The target is a FIST domain-containing protein from Halobacteria, with the sequence: MDSARTQFLAGDRPDDVLLFIAESAVSDLGTLAQHGEQVERGVVLILEAERGRSAFEGATGVDPMTLASSAMNSEGDLDLDAFEGECPEADANGEDSADEADDAATEEHAPRFVFGFAEERNEEAGGIYAEGDVIHAYAVCECGTAYSDRWVAGE

The starting design is a 63-residue minibinder: PSKEEYNAYSMYRLLSKLFPPSEEEEEEIYRYLEEAIERGVPPKEIIKRMGEMYEEIKRRRGQ

The predicted pose of the binder on its target:
Amino acid sequence: MDSARTQFLAGDRPDDVLLFIAESAVSDLGTLAQHGEQVERGVVLILEAERGRSAFEGATGVDPMTLASSAMNSEGDLDLDAFEGECPEADANGEDSADEADDAATEEHAPRFVFGFAEERNEEAGGIYAEGDVIHAYAVCECGTAYSDRWVAGE
Amino acid sequence: PSKEEYNAYSMYRLLSKLFPPSEEEEEEIYRYLEEAIERGVPPKEIIKRMGEMYEEIKRRRGQ
Repeated sequence: MDSARTQFLAGDRPDDVLLFIAESAVSDLGTLAQHGEQVERGVVLILEAERGRSAFEGATGVDPMTLASSAMNSEGDLDLDAFEGECPEADANGEDSADEADDAATEEHAPRFVFGFAEERNEEAGGIYAEGDVIHAYAVCECGTAYSDRWVAGE
Repeated sequence: PSKEEYNAYSMYRLLSKLFPPSEEEEEEIYRYLEEAIERGVPPKEIIKRMGEMYEEIKRRRGQ
């Protein structure tokens, strides 16, 4: 039996949302972990959409609708396994030195909060939207920058 | 639709799932979206306006 997170990422839970809350962002991670899956950097929750909105705002102080509207304008890379990401401000701030030893997922630019949303396949839109359901991820970086990523479910 | 234009539709679908408005509120938001697309309003502006409509609805109820 697949986990709720695995089912969500496969597009099998279109009415649920994914929440990630970094360990650094909460004083009582253990309480959140009772209702979700603990990962190295924090806790993952899969909740029905309306409950997920309320839980995300309650835990983080961030309305996921406000986050999404801000994040859609700024694309980065997000990983919903380890919850590492490439914040778009990391490149702008750090001057590209091509230093491979400097991980892009440093703590200064690691995702602090992530909200995931699944959008059903839309053949009329074409491109990746016709290939399958699309997972959208909206993140708040530890630096405060909001950014987004998207991909076809099941990848 | 362009990537930015599709984002406006994604914003509407996100709103419908996260904060189901009344049937009348939902039609108002979708009608705005369709009219704005047809008139060529920049998608970033559409997304911002829908966020403002969402905040207004939330404020009226919530308190």

Every structure and every statement about binding here comes from prediction, not measurement.

Trial 1 makes the swap Lys3His in the binder's first helix, where the lysine forms a salt bridge with target Glu75 and rests against Arg150. The swap is predicted to be harmless but brings no gain, so the starting design remains the parent. His3 loses the salt bridge and only grazes Arg150, while binder Tyr6 gains a hydrogen bond to the backbone of target Ala125 and a contact with Gly126. Either the salt bridge contributes little or these gains offset its loss.

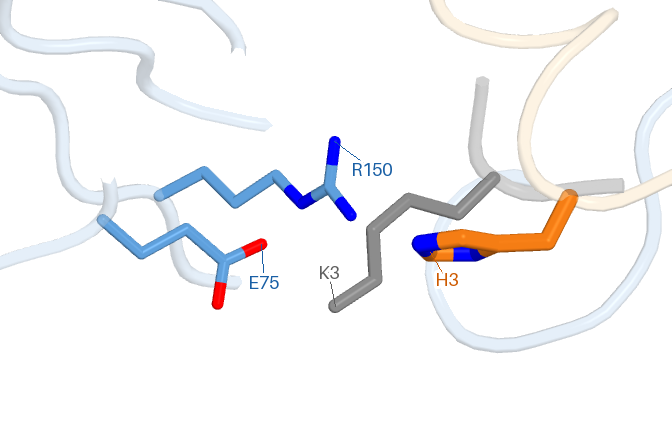
Lys3His near target Glu75 and Arg150, with the old side chain in gray, the new one in orange and target residues in blue. Dashes in these pictures mark polar contacts in a single prediction; the discussion ignores those that don't recur across predictions.

Trial 2 combines Asn7Tyr/Leu14Met in the first helix. Asn7 touches target Met72 and hydrogen-bonds to Arg150, and Leu14 lies against target Met65 and Phe117. The pair is predicted to destabilize the complex and is dropped. The variant cannot be placed reliably on the target, so contacts offer no explanation. A tyrosine may be too bulky for position 7, but either swap could be responsible.

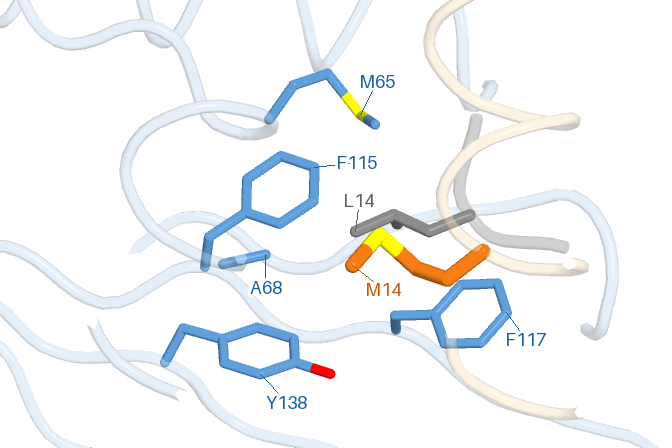
Leu14Met among target Met65, Ala68, Phe115, Phe117 and Tyr138.

Trial 3 tests Tyr54Trp in the third helix, where the tyrosine hydrogen-bonds to target Asp63 and lies against both Asp63 and Met65. This swap is predicted to be harmful, and the parent keeps its tyrosine. Trp54 holds on to Met65 and reaches target Arg53 but no longer meets Asp63. The larger ring probably cannot present a hydrogen-bond donor where the tyrosine hydroxyl sits.

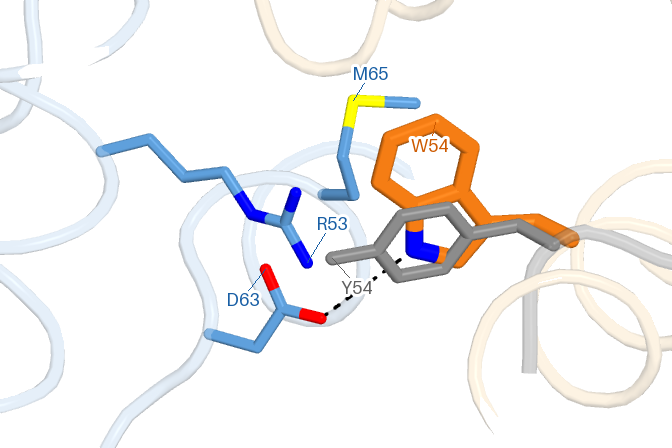
Tyr54Trp beside target Arg53, Asp63 and Met65.

Trial 4 introduces Leu18Met at the end of the first helix. The leucine nestles among target Ala49, Arg53, Pro64, Met65 and Phe115, and its backbone hydrogen-bonds to Arg53. Predicted stability is essentially unchanged, and the parent stands. Met18 keeps the hydrogen bond and every neighbor except Ala49, which suggests that this largely nonpolar pocket accepts another hydrophobic side chain of similar size.

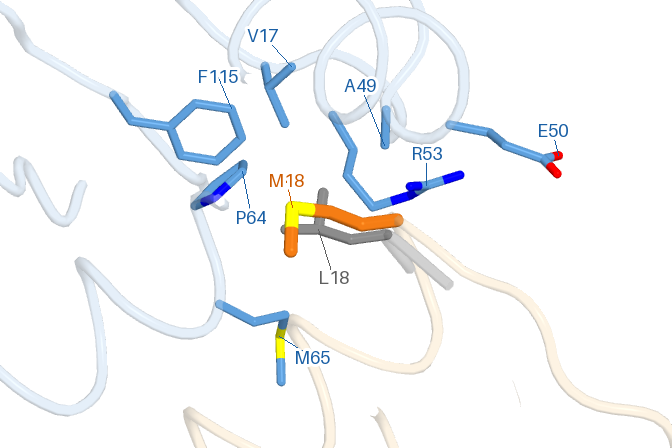
Leu18Met surrounded by target residues including Ala49, Arg53, Pro64, Met65 and Phe115.

Trial 5 pairs Met11Glu/Arg13Val, both in the first helix. Met11 contacts target Met65, Ser69 and Met72, while Arg13 runs alongside target Glu119 and forms a salt bridge with it. The combination is predicted to be harmful and is discarded. No dependable bound arrangement emerges. Placing a carboxylate between two target methionines is plausibly costly, and valine cannot form the salt bridge, but the trial does not separate these effects.

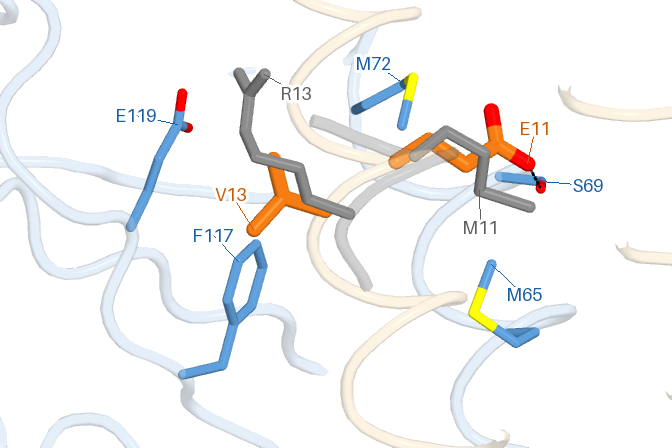
Met11Glu/Arg13Val with target Met65, Ser69, Met72, Phe117 and Glu119.

Trial 6 makes Phe19Asp/Glu55Leu. Phe19, in the loop after the first helix, leans on target Arg53. Glu55, in the third helix, hydrogen-bonds to target Thr66 and sits near the like-charged Asp63. Together the swaps are predicted to destabilize the complex severely, and neither is kept. The variant's position on the target is too uncertain to interpret. Possible causes include the lost Thr66 hydrogen bond and a new charge next to the hydrophobic binder residue Leu18.

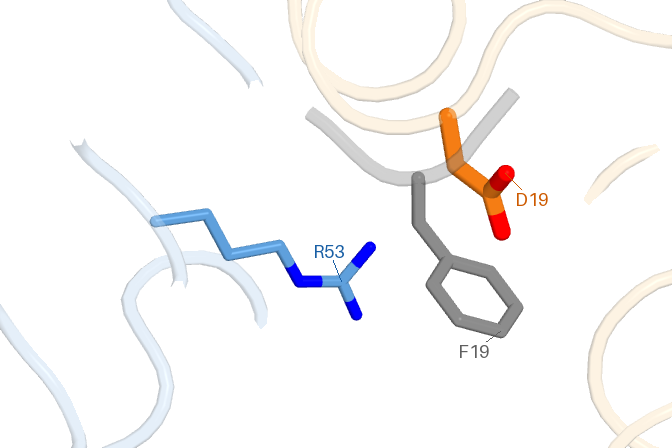
Phe19Asp next to target Arg53.

Trial 7 returns to the first helix with Tyr6Ile/Leu14Phe. Tyr6 hydrogen-bonds to target Glu119 and also touches Asn122, Ala125 and Tyr129, while Leu14 meets target Met65 and Phe117. The predicted effect is neutral, leaving the parent in place. Ile6 retains only Ala125 and Tyr129, whereas Phe14 adds target Pro64, Ala68, Phe115 and Tyr138. Elsewhere, binder Met11 shifts from target Met65 to Ala68, and binder Tyr54 lets go of target Asp63. Wider packing at position 14 may be balancing the lost hydrogen bonds.

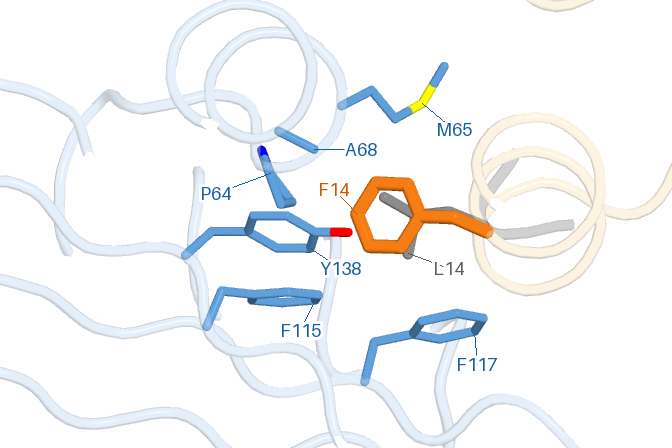
Leu14Phe among target Pro64, Met65, Ala68, Phe115, Phe117 and Tyr138.

Trial 8 tests Leu18Glu, replacing the leucine that occupies the pocket of target Ala49, Arg53, Pro64, Met65 and Phe115. The swap is predicted to be very harmful and is rejected. Its bound geometry is unreliable, but the likely cost is that of stripping water from a carboxylate in mostly nonpolar surroundings. The nearby positive charge of Arg53 apparently does not compensate.

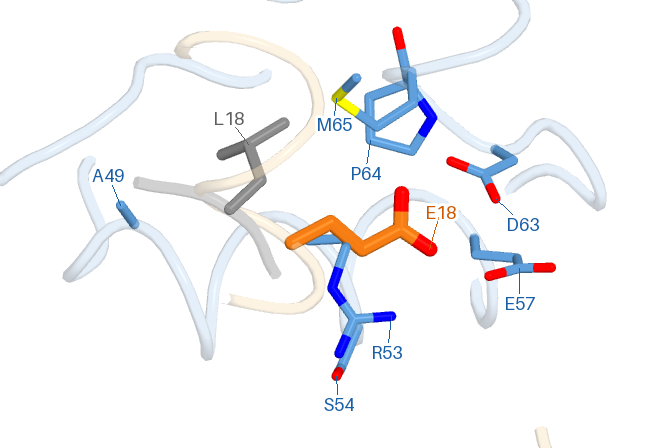
Leu18Glu, laid onto the parent's pose, with target residues including Ala49, Arg53, Glu57, Asp63, Pro64 and Met65.

Trial 9 makes the single swap Phe19Leu at the loop position whose ring rests on target Arg53. It is predicted to stabilize the complex, and the variant becomes the parent. Leu19 only brushes Arg53, which now also contacts binder Tyr54. A smaller residue that is still nonpolar may let the arginine settle against the third helix, so the benefit could be indirect.

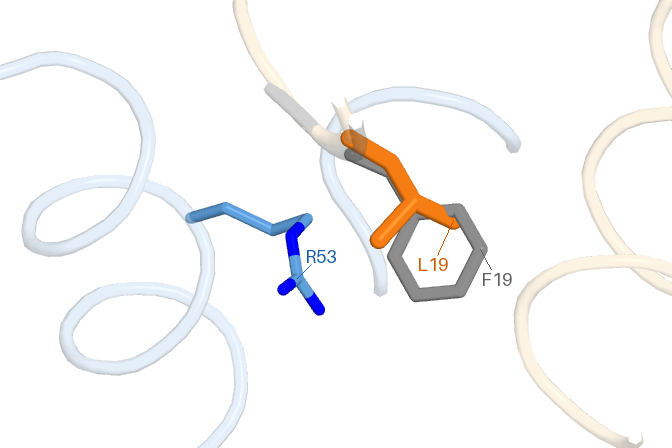
Phe19Leu next to target Arg53.

Trial 10 adds Ser10Thr/Gly51Leu to this parent. Ser10, in the first helix, hydrogen-bonds to target Glu119, and Gly51, in the third, has no consistent contact with the target. The pair is predicted to be helpful and is carried forward. Thr10 keeps the hydrogen bond and now fits against target Phe117, Glu119 and His136, while Leu51 reaches target Met65. Binder Lys44 and Ile47 lose their respective contacts with target Asn73 and Ser69. Both swaps add nonpolar surface, and leucine suits a helix better than glycine, so either or both may account for the gain.

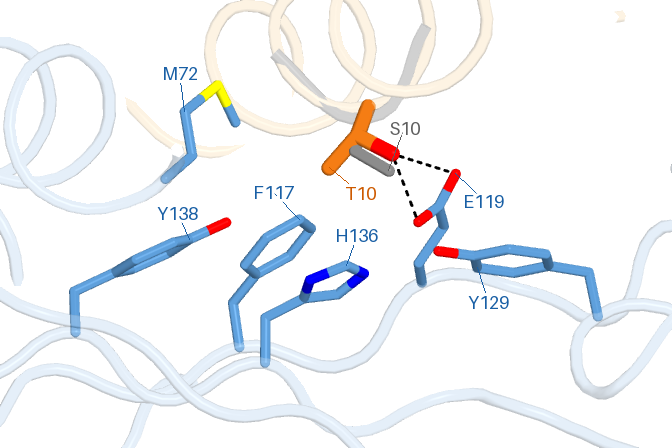
Ser10Thr with target Met72, Phe117, Glu119, Tyr129, His136 and Tyr138.

Trial 11 examines Pro1Lys/Arg13Glu. The N-terminal proline makes only glancing contact with target Ala125, and Arg13 forms its salt bridge with target Glu119. The swaps are predicted to be harmless, with no advantage, and are not adopted. Lys1 finds no lasting partner. Glu13 lies against target Glu119 and Glu120 despite their like charges and hydrogen-bonds to the Glu120 backbone. The salt bridge thus seems dispensable, which hints that Met11Glu is the costlier swap in trial 5.

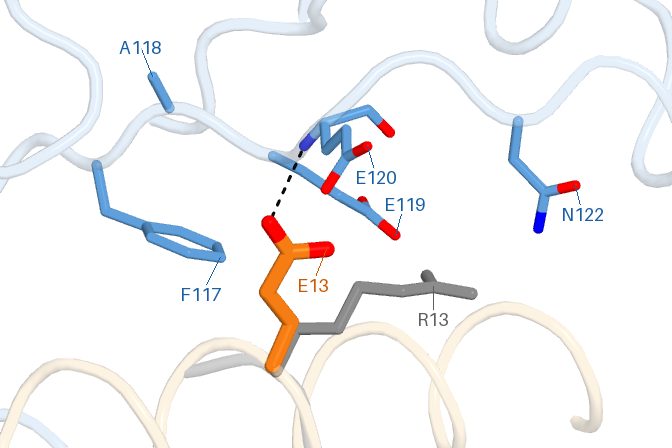
Arg13Glu near target Phe117, Ala118, Glu119, Glu120 and Asn122.

Trial 12 makes Lys3Glu/Tyr6His near the start of the first helix. In the parent, Lys3 pairs with target Glu75 but lies close to the positive Arg150, and Tyr6 hydrogen-bonds to target Glu119 while touching Ala125 and Tyr129. The prediction is a more stable complex, and both swaps enter the parent. Glu3 reverses the charge pattern, forming a salt bridge with Arg150 while sitting near Glu75. His6 keeps the Glu119 hydrogen bond and the Tyr129 contact but gives up Ala125. Arg150 may be the better-placed partner, although the smaller ring at position 6 could equally contribute.

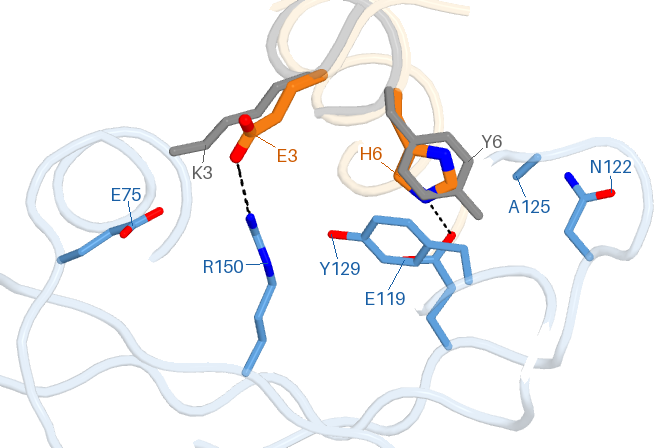
Lys3Glu/Tyr6His with target Glu75, Glu119, Asn122, Ala125, Tyr129 and Arg150.

Trial 13 tests Tyr54Val, where the tyrosine now spans target Arg53, Asp63 and Met65 and hydrogen-bonds to Asp63. The swap is predicted to destabilize the complex and is set aside. Val54 reaches only Met65. The first helix also shifts its contacts, with binder Met11 and Leu14 losing target Met65 and binder Thr10 trading target Phe117 for Met72. Taken with Tyr54Trp, this suggests that the site favors tyrosine's combination of reach, shape and a hydroxyl.

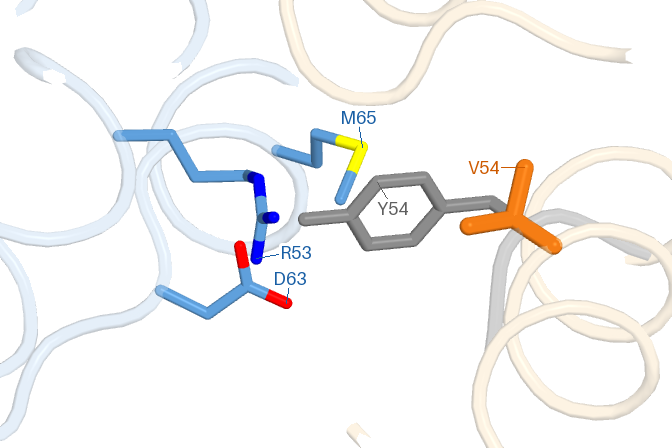
Tyr54Val beside target Arg53, Asp63 and Met65.

Trial 14 places Ala36Gly in the second helix, at a residue with no persistent target contact. The swap is predicted to make no appreciable difference, and alanine stays. Gly36 likewise does not engage the target, and any cost to the helix seems too small to affect the modelled interface.

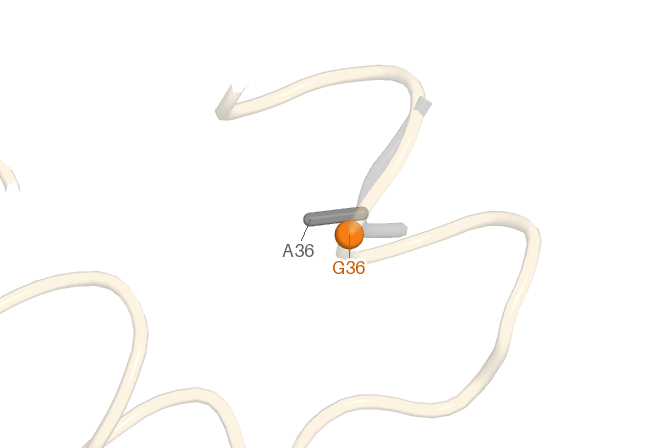
Ala36Gly, with no target residue close enough to be drawn.

Trial 15 combines Glu3Tyr/Leu18His. Glu3 forms the salt bridge with target Arg150, and Leu18 fills the pocket beside target Pro64, Met65 and Phe115. A harmful effect is predicted, so the parent is retained. Tyr3 exchanges the salt bridge for contact with target Tyr129. His18 stays in the pocket and keeps its backbone hydrogen bond, losing target Pro64 but adding Val17 and Phe117. A polar ring may suit this pocket poorly despite its extra neighbors, though the lost salt bridge could also explain the result.

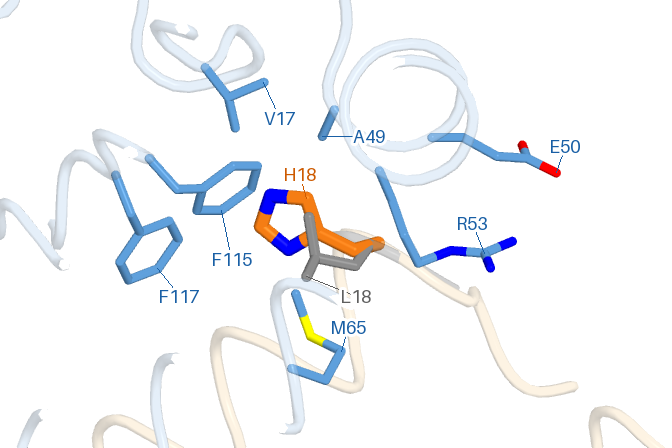
Leu18His among target Val17, Ala49, Glu50, Arg53, Met65, Phe115 and Phe117.

Trial 16 makes Leu15Phe in the first helix, where the leucine touches only target Met65. The swap is predicted to be neither helpful nor harmful and is not taken up. Phe15 has the same single partner, so the larger ring appears to be accommodated without adding useful packing.

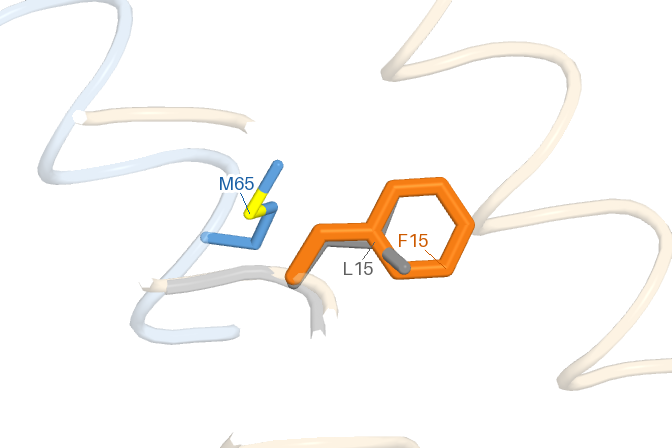
Leu15Phe beside target Met65.

Trial 17 tests Leu19Lys at the loop residue that lightly touches target Arg53. This swap is predicted to destabilize the complex, and leucine is kept. Lys19 makes only marginal contact with target Glu50, while Arg53 loses both its contact with binder Tyr54 and a hydrogen bond with binder Gln63. The added positive charge may displace the arginine, consistent with position 19 acting through its influence on that residue.

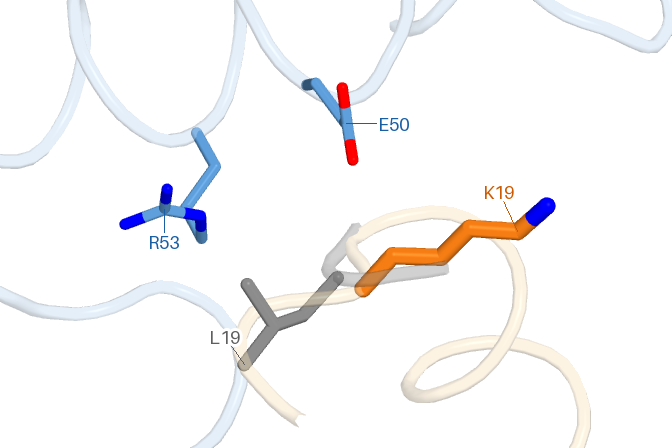
Leu19Lys near target Glu50 and Arg53.

The best design is the parent established in trial 12. It carries Lys3Glu/Tyr6His/Ser10Thr/Phe19Leu/Gly51Leu, has a confidently modelled interface, and is predicted to form a far more stable complex than the starting design.

Its sequence is: PSEEEHNAYTMYRLLSKLLPPSEEEEEEIYRYLEEAIERGVPPKEIIKRMLEMYEEIKRRRGQ

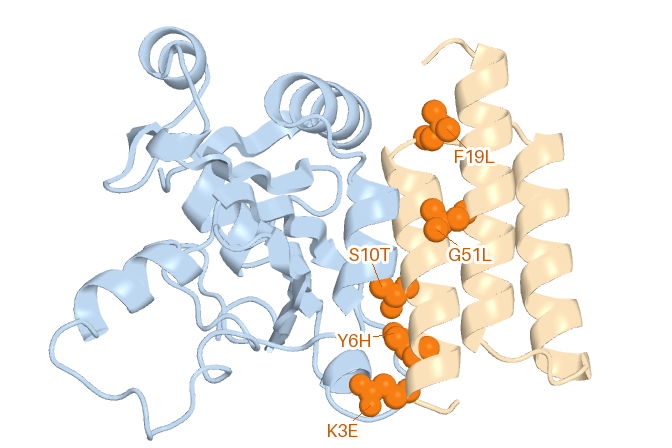
The whole final complex, with the target in pale blue, the binder in pale orange and the side chains that differ from the start as orange spheres.

The predictions favor a binder that covers the target's nonpolar surface around Met65, Phe115 and Phe117 with hydrophobic side chains from two helices: Met11, Leu14, Leu15 and Leu18 from the first, and Leu51 from the third. Position 18 accepts leucine or methionine, and position 15 leucine or phenylalanine. Tyrosine is preferred at position 54, where it both covers target Met65 and hydrogen-bonds to Asp63, and leucine is the best residue tried at position 19, beside target Arg53.

Around this core, the favored design offers target Glu119 hydrogen bonds from His6 and Thr10, and offers target Arg150 an acidic partner in Glu3. These three residues and Leu51 arrive in paired swaps, so their individual value is uncertain. Binder Lys17 pairs with target Asp15, and binder Lys58 with target Glu57 and Asp63, although neither lysine is tested. The salt bridge from binder Arg13 appears optional. The predictions argue against glutamate at position 18, lysine at 19, and tryptophan or valine at 54. More tentatively, because the evidence comes from pairs, they also disfavor histidine at 18 and acidic residues at 11 or 19.